Edits to a minibinder against a methylated-DNA--protein-cysteine methyltransferase

The binder covered a surface of helices and adjoining loops, rich in lysine and arginine, on the methylated-DNA--protein-cysteine methyltransferase of a Woeseiaceae bacterium. All structures and outcomes described here were computed, and none was tested by experiment.

Target sequence: MKKNSITHYCYLDSPLGKLMLAGDKDFLKLIEFLDQKKEKKPEKNWIYSASRFKHENDELIRYFEGELKNFSVKCHITGTAFQTKVLNELKTIPYGKTMSYSDVADRIGHPKAYRAVGSANGKNRLPIIFPCHRVISNNGELGGFSGGLSIKRKLLELELKHA

Starting binder, 70 residues: SEIIELLIEFTEDAIEYVKKHGDGDEDDKEFISDLKGYLGDLEDNKDSDNESDIADFLLIILDAIEDYFQ

Backbone model:
Amino acid sequence: MKKNSITHYCYLDSPLGKLMLAGDKDFLKLIEFLDQKKEKKPEKNWIYSASRFKHENDELIRYFEGELKNFSVKCHITGTAFQTKVLNELKTIPYGKTMSYSDVADRIGHPKAYRAVGSANGKNRLPIIFPCHRVISNNGELGGFSGGLSIKRKLLELELKHA
Amino acid sequence: SEIIELLIEFTEDAIEYVKKHGDGDEDDKEFISDLKGYLGDLEDNKDSDNESDIADFLLIILDAIEDYFQ
């Protein structure tokens, strides 16, 4: 049985469109970009609660305004040891900076597994907070992003503007 | 190396297994995407006999399989 049980959700309007936030009483577990693809609906047993996510929403609002560069939100990620190592390394990439997939692979001690890094980066369920948008290809191309390349570009532009 | 080639074959077989026997849900799509990434890294190192690289590939693949089938 996986430990990643979601019980609560809410929505946040953002410059990138509508976001859905979801988690349990203690941890944020999911951020979805609803306007970029087929709208994902909460499960029937999830409880709507804006108040549960007040801290997360306050920080995200400040992030989008360029006022917050480091999050303090309590998060829970799931995945293999390798995938978790990738996601935790993303948090070391400074606001307004980028790193290549190969650089991340090097830093986590798996220098030959850069496509595996890309895969772990692309299945990140907590974008923005785990900044998968800051990882790009060696040639400067954006690579992939779960919310689509338009959102990835907008996140990078936002950070460059306020760096 | 023969070991990398066996890992390639195993990974390809795992992808086909999930396509044939899975429900096609998001978990299946993500697992197939992971395996395809691993396959690309393996193919780039097909001729390698480096034990550390081989161990890395094996552990990454085995952890992903364990996570998917648990």
């Amino acid at each position: 049985m996986k430990k990643n049980s979601i019980t609560h959700y809410c929505y946040l309007d953002s410059p990138l469109g509508k976001l859905m936030l979801a988690g349990d009483k203690d941890f944020l577990k999911l951020i979805e970009f609803l306007d970029q693809k087929k709208e994902k609906k909460p499960e029937k047993n999830w409880i709507y609660s804006a108040s549960r996510f007040k801290h997360e929403n306050d920080e995200l609002i400040r992030y989008f305004e360029g006022e917050l560069k480091n999050f303090s939100v309590k998060c829970h990620i799931t995945g293999t040891a390798f995938q978790t190592k990738v996601l935790n390394e993303l948090k070391t990439i400074p606001y307004g900076k980028t790193m290549s997939y190969s650089d991340v692979a090097d830093r986590i001690g798996h220098p030959k597994a850069y496509r595996a890094v890309g895969s772990a980066n692309g299945k990140n369920r907590l974008p923005i907070i785990f900044p998968c948008h800051r990882v790009i290809s060696n040639n400067g191309e954006l690579g992939g992003f779960s919310g689509g390349l338009s959102i990835k570009r907008k996140l990078l532009e936002l950070e460059l503007k306020h760096a | 190396s023969e070991i990398i080639e066996l890992l390639i074959e195993f990974t390809e077989d795992a992808i086909e297994y999930v396509k044939k026997h899975g429900d096609g849900d998001e978990d299946d799509k993500e697992f197939i995407s992971d395996l395809k990434g691993y396959l690309g890294d393996l193919e780039d190192n097909k001729d390698s006999d480096n034990e550390s690289d081989i161990a890395d590939f094996l552990l990454i693949i085995l952890d992903a399989i364990e996570d998917y089938f648990q």

In the starting model, the binder's second helix presented acidic side chains to target R115, K123 and R125, while its third helix lay across target T80, F82, H110 and K112. Each step edited the running best, initially this design, and was compared with it.

Step 1. S33A changed a serine in binder helix 2 that only grazed target S119. The model expected binding to hold, and the edit was not kept. Alanine grazed the same residue, suggesting that the hydroxyl contributed little in this design.

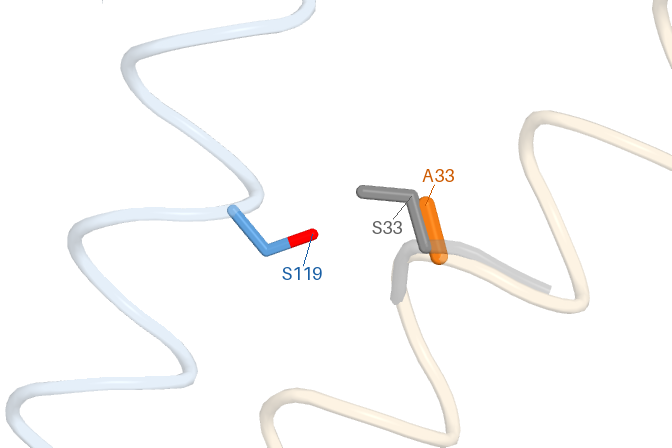
S33A beside target S119, with the old side chain in gray, the new one in orange and the target in blue. In every panel, a dashed line is a polar contact in that particular model; a bond that most other predictions lack is treated as absent in the text.

Step 2. L6E changed a helix 1 leucine with no lasting target contact, and E30D shortened a helix 2 glutamate that rested on target K123 and formed a salt bridge with R125. For this variant, binding probably persisted about unchanged, and the starting design remained the running best. Binder E6 also had no lasting contact. D30 lost the salt bridge but stayed against target K123 and hydrogen-bonded to it through the binder backbone, which may have compensated.

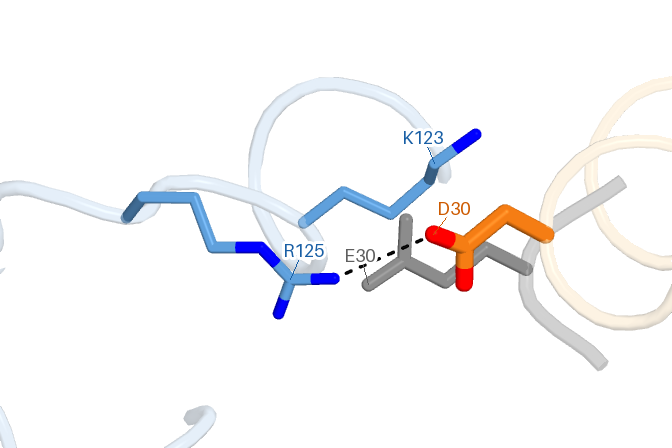
E30D with target K123 and R125.

Step 3. D56S replaced a helix 3 aspartate that lay against target H110 and hydrogen-bonded to it. With the edit applied, binding was predicted to strengthen greatly, and the variant became the running best. Serine kept both interactions, and binder I60 now also reached H110, although binder D53 lost its salt bridge to target K112. A small, uncharged side chain probably let the helix settle more comfortably against this loop.

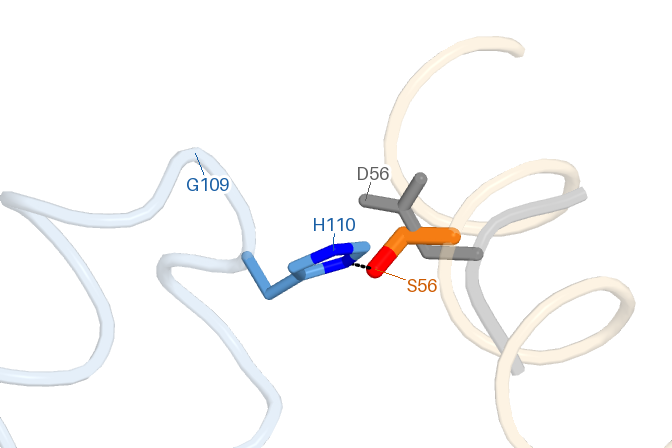
D56S with target G109 and H110.

Step 4. E30L and D41E altered helix 2. E30 had formed salt bridges with target K123 and R125, while D41 had touched target A113, paired with the charge of R115 and hydrogen-bonded to the backbone of R115 and A116. Given both edits, the model expected much diminished binding, and they were dropped. L30 barely reached K123, and E41 kept the backbone bonds without the salt bridge. Binder D44 also lost its hydrogen bond to target Y114. The loss of charge pairing was a likely cause, though neither edit was tested alone.

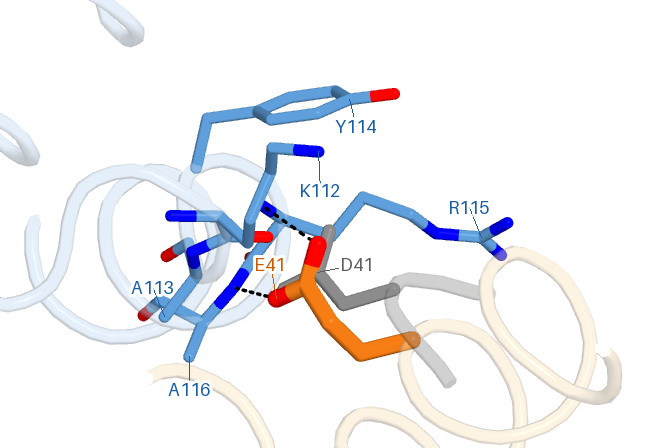
D41E with target residues K112 through A116.

Step 5. F57Y added a hydroxyl to a helix 3 ring that leaned on target K112. Introduced into this binder, it was a large setback for predicted binding and was discarded. Tyrosine stayed against K112 and gained a hydrogen bond to its backbone, so the contacts did not explain the result.

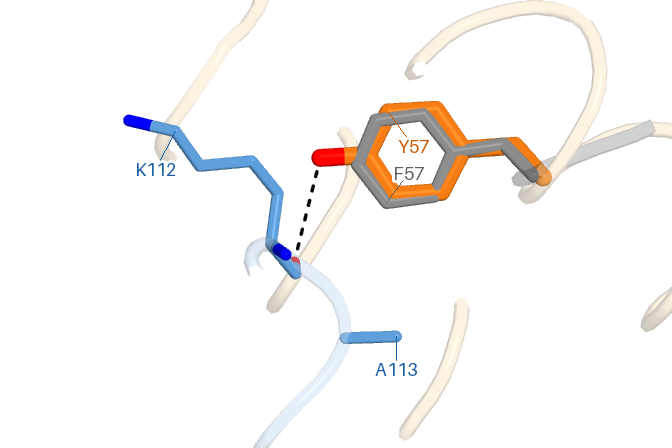
F57Y with target K112 and A113.

Step 6. N45M replaced a helix 2 asparagine that also rested against target K112. The computed effect on binding was unfavorable, and asparagine was retained. Methionine kept that contact, and the backbone of binder E30 gained a hydrogen bond to target K123. Neither accounted for the decline, though a long nonpolar side chain may have been ill suited to this polar spot.

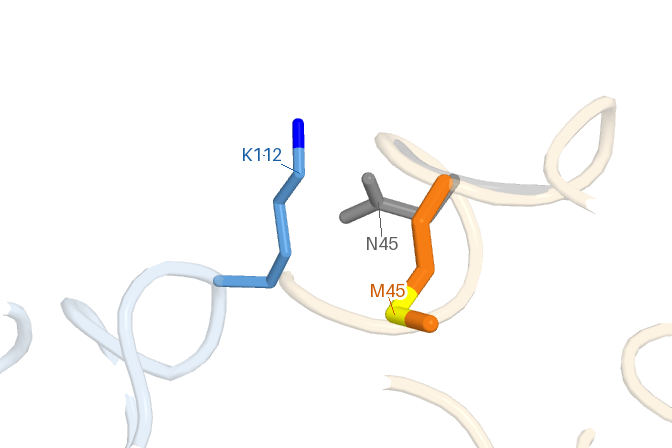
N45M with target K112.

Step 7. D34E lengthened a helix 2 aspartate that hydrogen-bonded to target Q83 and S119 and formed a salt bridge with K123. Alongside it, D67R reversed the charge of a helix 3 residue touching target T80. The model expected binding to fall, and neither edit was kept. The binder shifted, leaving E34 only brushing S119, while R67 lay against T80 and Q83, close to the positive charge of K123. Either the disrupted polar network or charge repulsion could have been responsible.

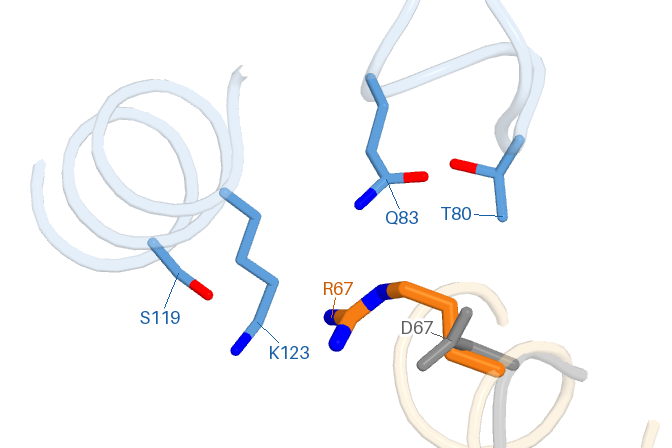
D67R with target T80, Q83, S119 and K123, the old binder superimposed on the new pose.

Step 8. D67Y placed an aromatic ring at the same helix 3 position, where aspartate had touched target T80. For this variant, predicted binding improved, and it became the running best, carrying D56S as well. Tyrosine covered both G79 and T80 of the target. Binder S33 gained a hydrogen bond to target K123, and binder D63 gained contact with target A81 and a hydrogen bond to the backbone of F82. The broad ring probably helped to seat the helix on this loop.

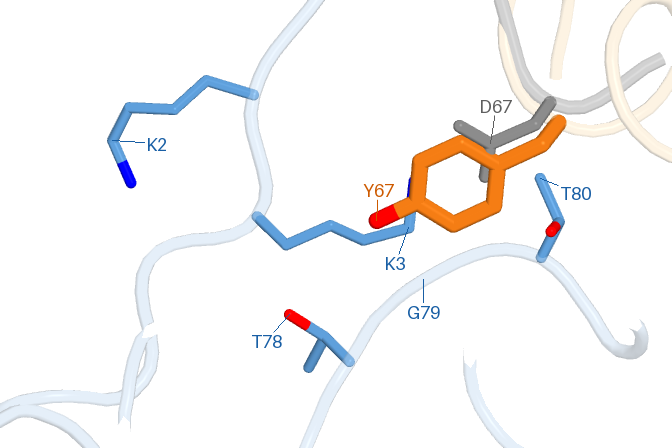
D67Y with target K2, K3, T78, G79 and T80.

Step 9. D27I and G40Y enlarged the nonpolar surface of helix 2. D27 had skimmed target M1 and K2, and the backbone of G40 had hydrogen-bonded to target R115. With both applied, binding was expected to weaken, and the running best stood. I27 rested on M1, while Y40 lay against R115 without the backbone bond. The ring may have obstructed the arginine's approach to the helix, but its effect was not isolated.

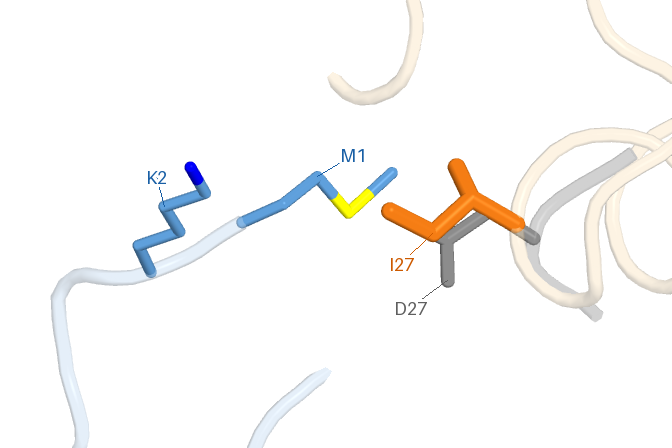
D27I with target M1 and K2.

Step 10. D44L removed a helix 2 carboxylate that hydrogen-bonded to target Y114 and formed a salt bridge with R115. It came with Q70H at the binder's C-terminus, which had lightly touched target M1 and K3. Given the pair, the model expected sharply diminished binding, and both were rejected. The binder adopted a different pose in which neither new residue held a target contact. Losing the acidic anchor seemed the likelier cause, although Q70H could not be excluded.

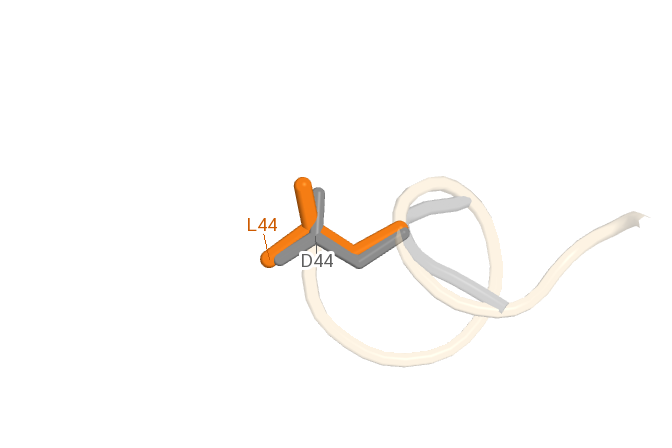
D44L, with the old binder superimposed on the new pose and no target residue near enough to draw.

Step 11. D53S and D63V removed acids from helix 3. D53 had rested on target K112, while D63 had lain against target T80 and A81, hydrogen-bonding to T80 and to the backbone of A81 and F82. Together the edits were a major setback for modelled binding and were not carried forward. S53 scarcely reached K112, and V63 only grazed T80 and F82. A carboxylate can accept hydrogen bonds from exposed amides at the start of a target helix, as a valine side chain cannot, which may explain part of the loss.

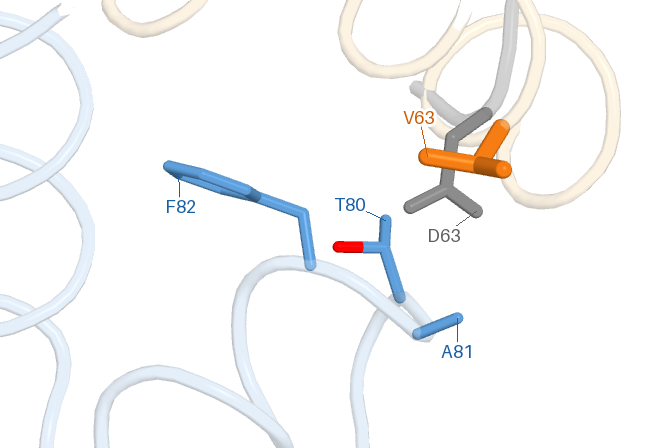
D63V with target T80, A81 and F82.

Step 12. S56Q lengthened the helix 3 serine that touched and hydrogen-bonded to target H110. When its effect on binding was evaluated, the prediction was unfavorable, and serine stayed. Glutamine still lay against H110 but bonded instead to the backbone of target G109. Since glutamine is also uncharged, size probably mattered at this position.

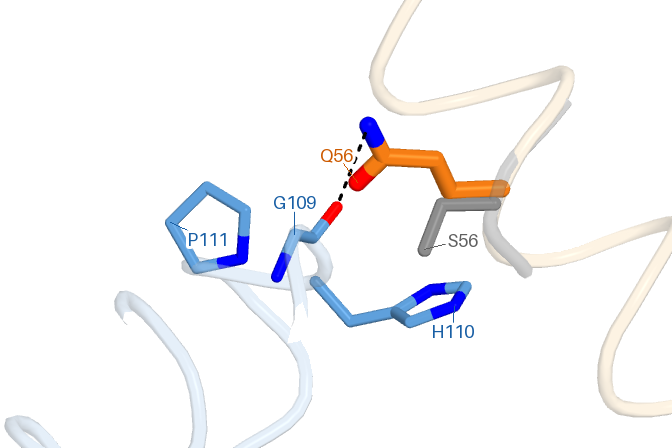
S56Q with target G109, H110 and P111.

Step 13. N45D put a negative charge where the helix 2 asparagine met target K112. The model expected binding to fall steeply, and the edit was dropped. Aspartate kept the contact and added a salt bridge to K112, while binder E30 no longer lay against target K123. These changes did not readily explain so large a decline. Taken with N45M, the result suggested a preference for a neutral, polar side chain.

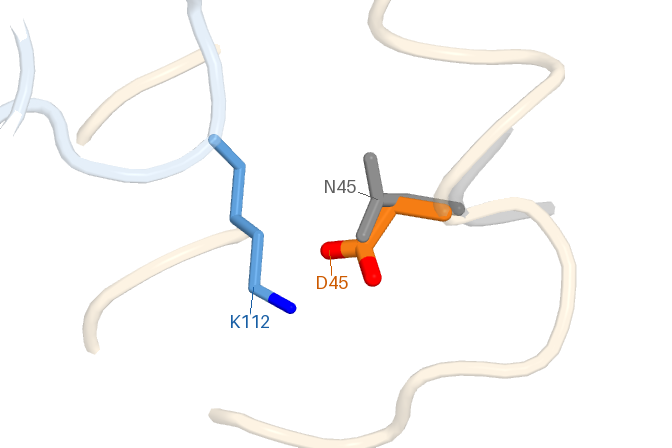
N45D with target K112.

Step 14. D63F replaced the helix 3 aspartate bonded to target T80 and the backbone of A81 and F82. For this variant, predicted binding deteriorated, and the running best was unchanged. The ring spread over target T80, F82, A116, S119 and A120, but the hydrogen bonds vanished and the binder shifted. Despite some new contacts, binder S33, D34 and G40 lost their hydrogen bonds to target K123, Q83 and R115, respectively. Wider packing apparently did not repay the lost polar interactions.

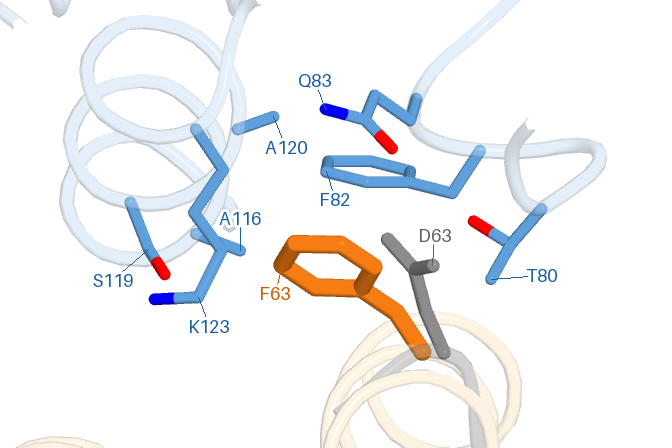
D63F with target T80, F82, Q83, A116, S119, A120 and K123, the old binder superimposed on the new pose.

Step 15. D44E and D63E each lengthened an acid by one methylene group. D44 had engaged target Y114 and R115, and D63 had engaged target T80, A81 and F82. With both applied, binding was predicted to strengthen, and the variant became the running best. E44 kept its hydrogen bond and salt bridge and now also pressed against Y114. E63 stayed on T80 and A81 but hydrogen-bonded only to the F82 backbone. Added packing with the charges preserved may have supplied the gain, though neither edit could be credited alone.

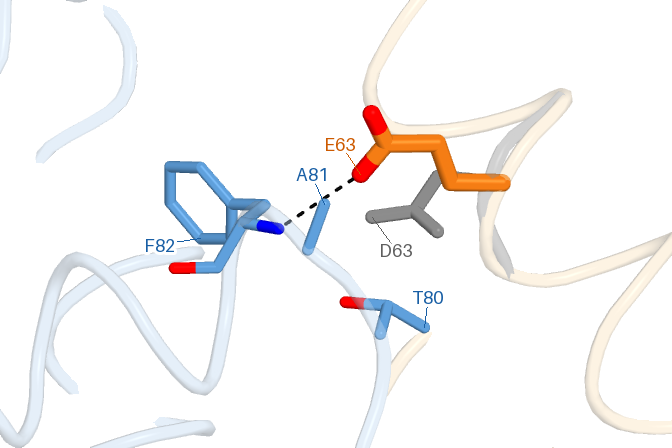
D63E with target T80, A81 and F82.

Step 16. S56E introduced a long acid in place of the serine hydrogen-bonded to target H110. Given this edit, the model expected diminished binding, and it was not kept. Glutamate touched H110 without the hydrogen bond, and binder F57 lost contact with target A113. As with aspartate and glutamine, the side chain was probably too large to sit well against this loop.

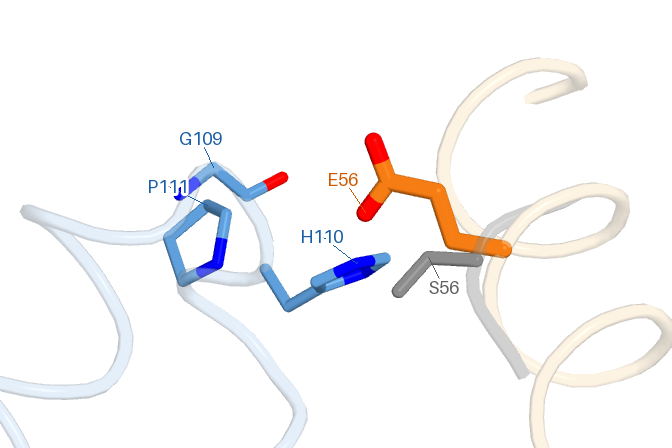
S56E with target G109, H110 and P111.

The best design overall came from step 15 and carried D44E, D56S, D63E and D67Y. It was predicted to bind far better than the starting design, and its interface was modelled with confidence.

Final binder sequence: SEIIELLIEFTEDAIEYVKKHGDGDEDDKEFISDLKGYLGDLEENKDSDNESDIASFLLIILEAIEYYFQ

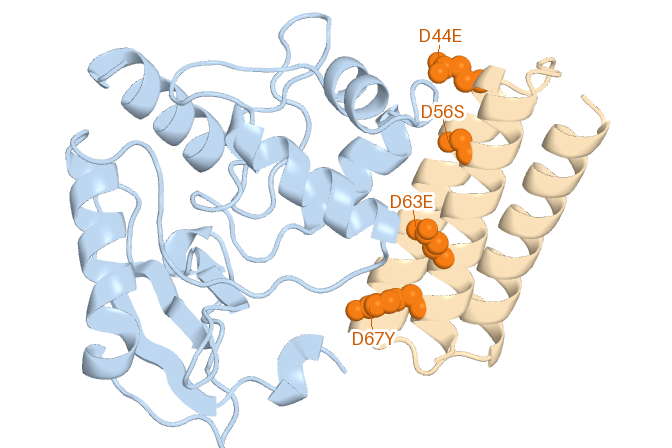
The whole final complex, with the target in pale blue, the binder in pale orange and side chains that differ from the start as orange spheres.

Against this target, the predictions favored an acidic face on binder helix 2. E30 paired with target K123 and R125, D34 with Q83, S119 and K123, D41 with R115 and the adjacent backbone, and E44 with Y114 and R115. On helix 3 they favored a small serine at position 56 against target H110, a carboxylate at 63 against the backbone of target F82, and tyrosine at 67 over target G79 and T80. Binder N45 and F57 were the preferred partners for target K112, while binder Y38 and I60, never edited, supplied packing on target A116 and on F82 and H110, respectively.

The predictions disfavored larger side chains at binder position 56, methionine or aspartate at 45, tyrosine at 57 and phenylalanine at 63. Paired edits gave less certain warnings against nonpolar residues at 30 and 44, valine at 63, longer acids at 34 and 41, bulk at 40 and a positive charge at 67. An added hydrogen bond or salt bridge was not in itself enough to improve predicted binding, even on this positively charged surface.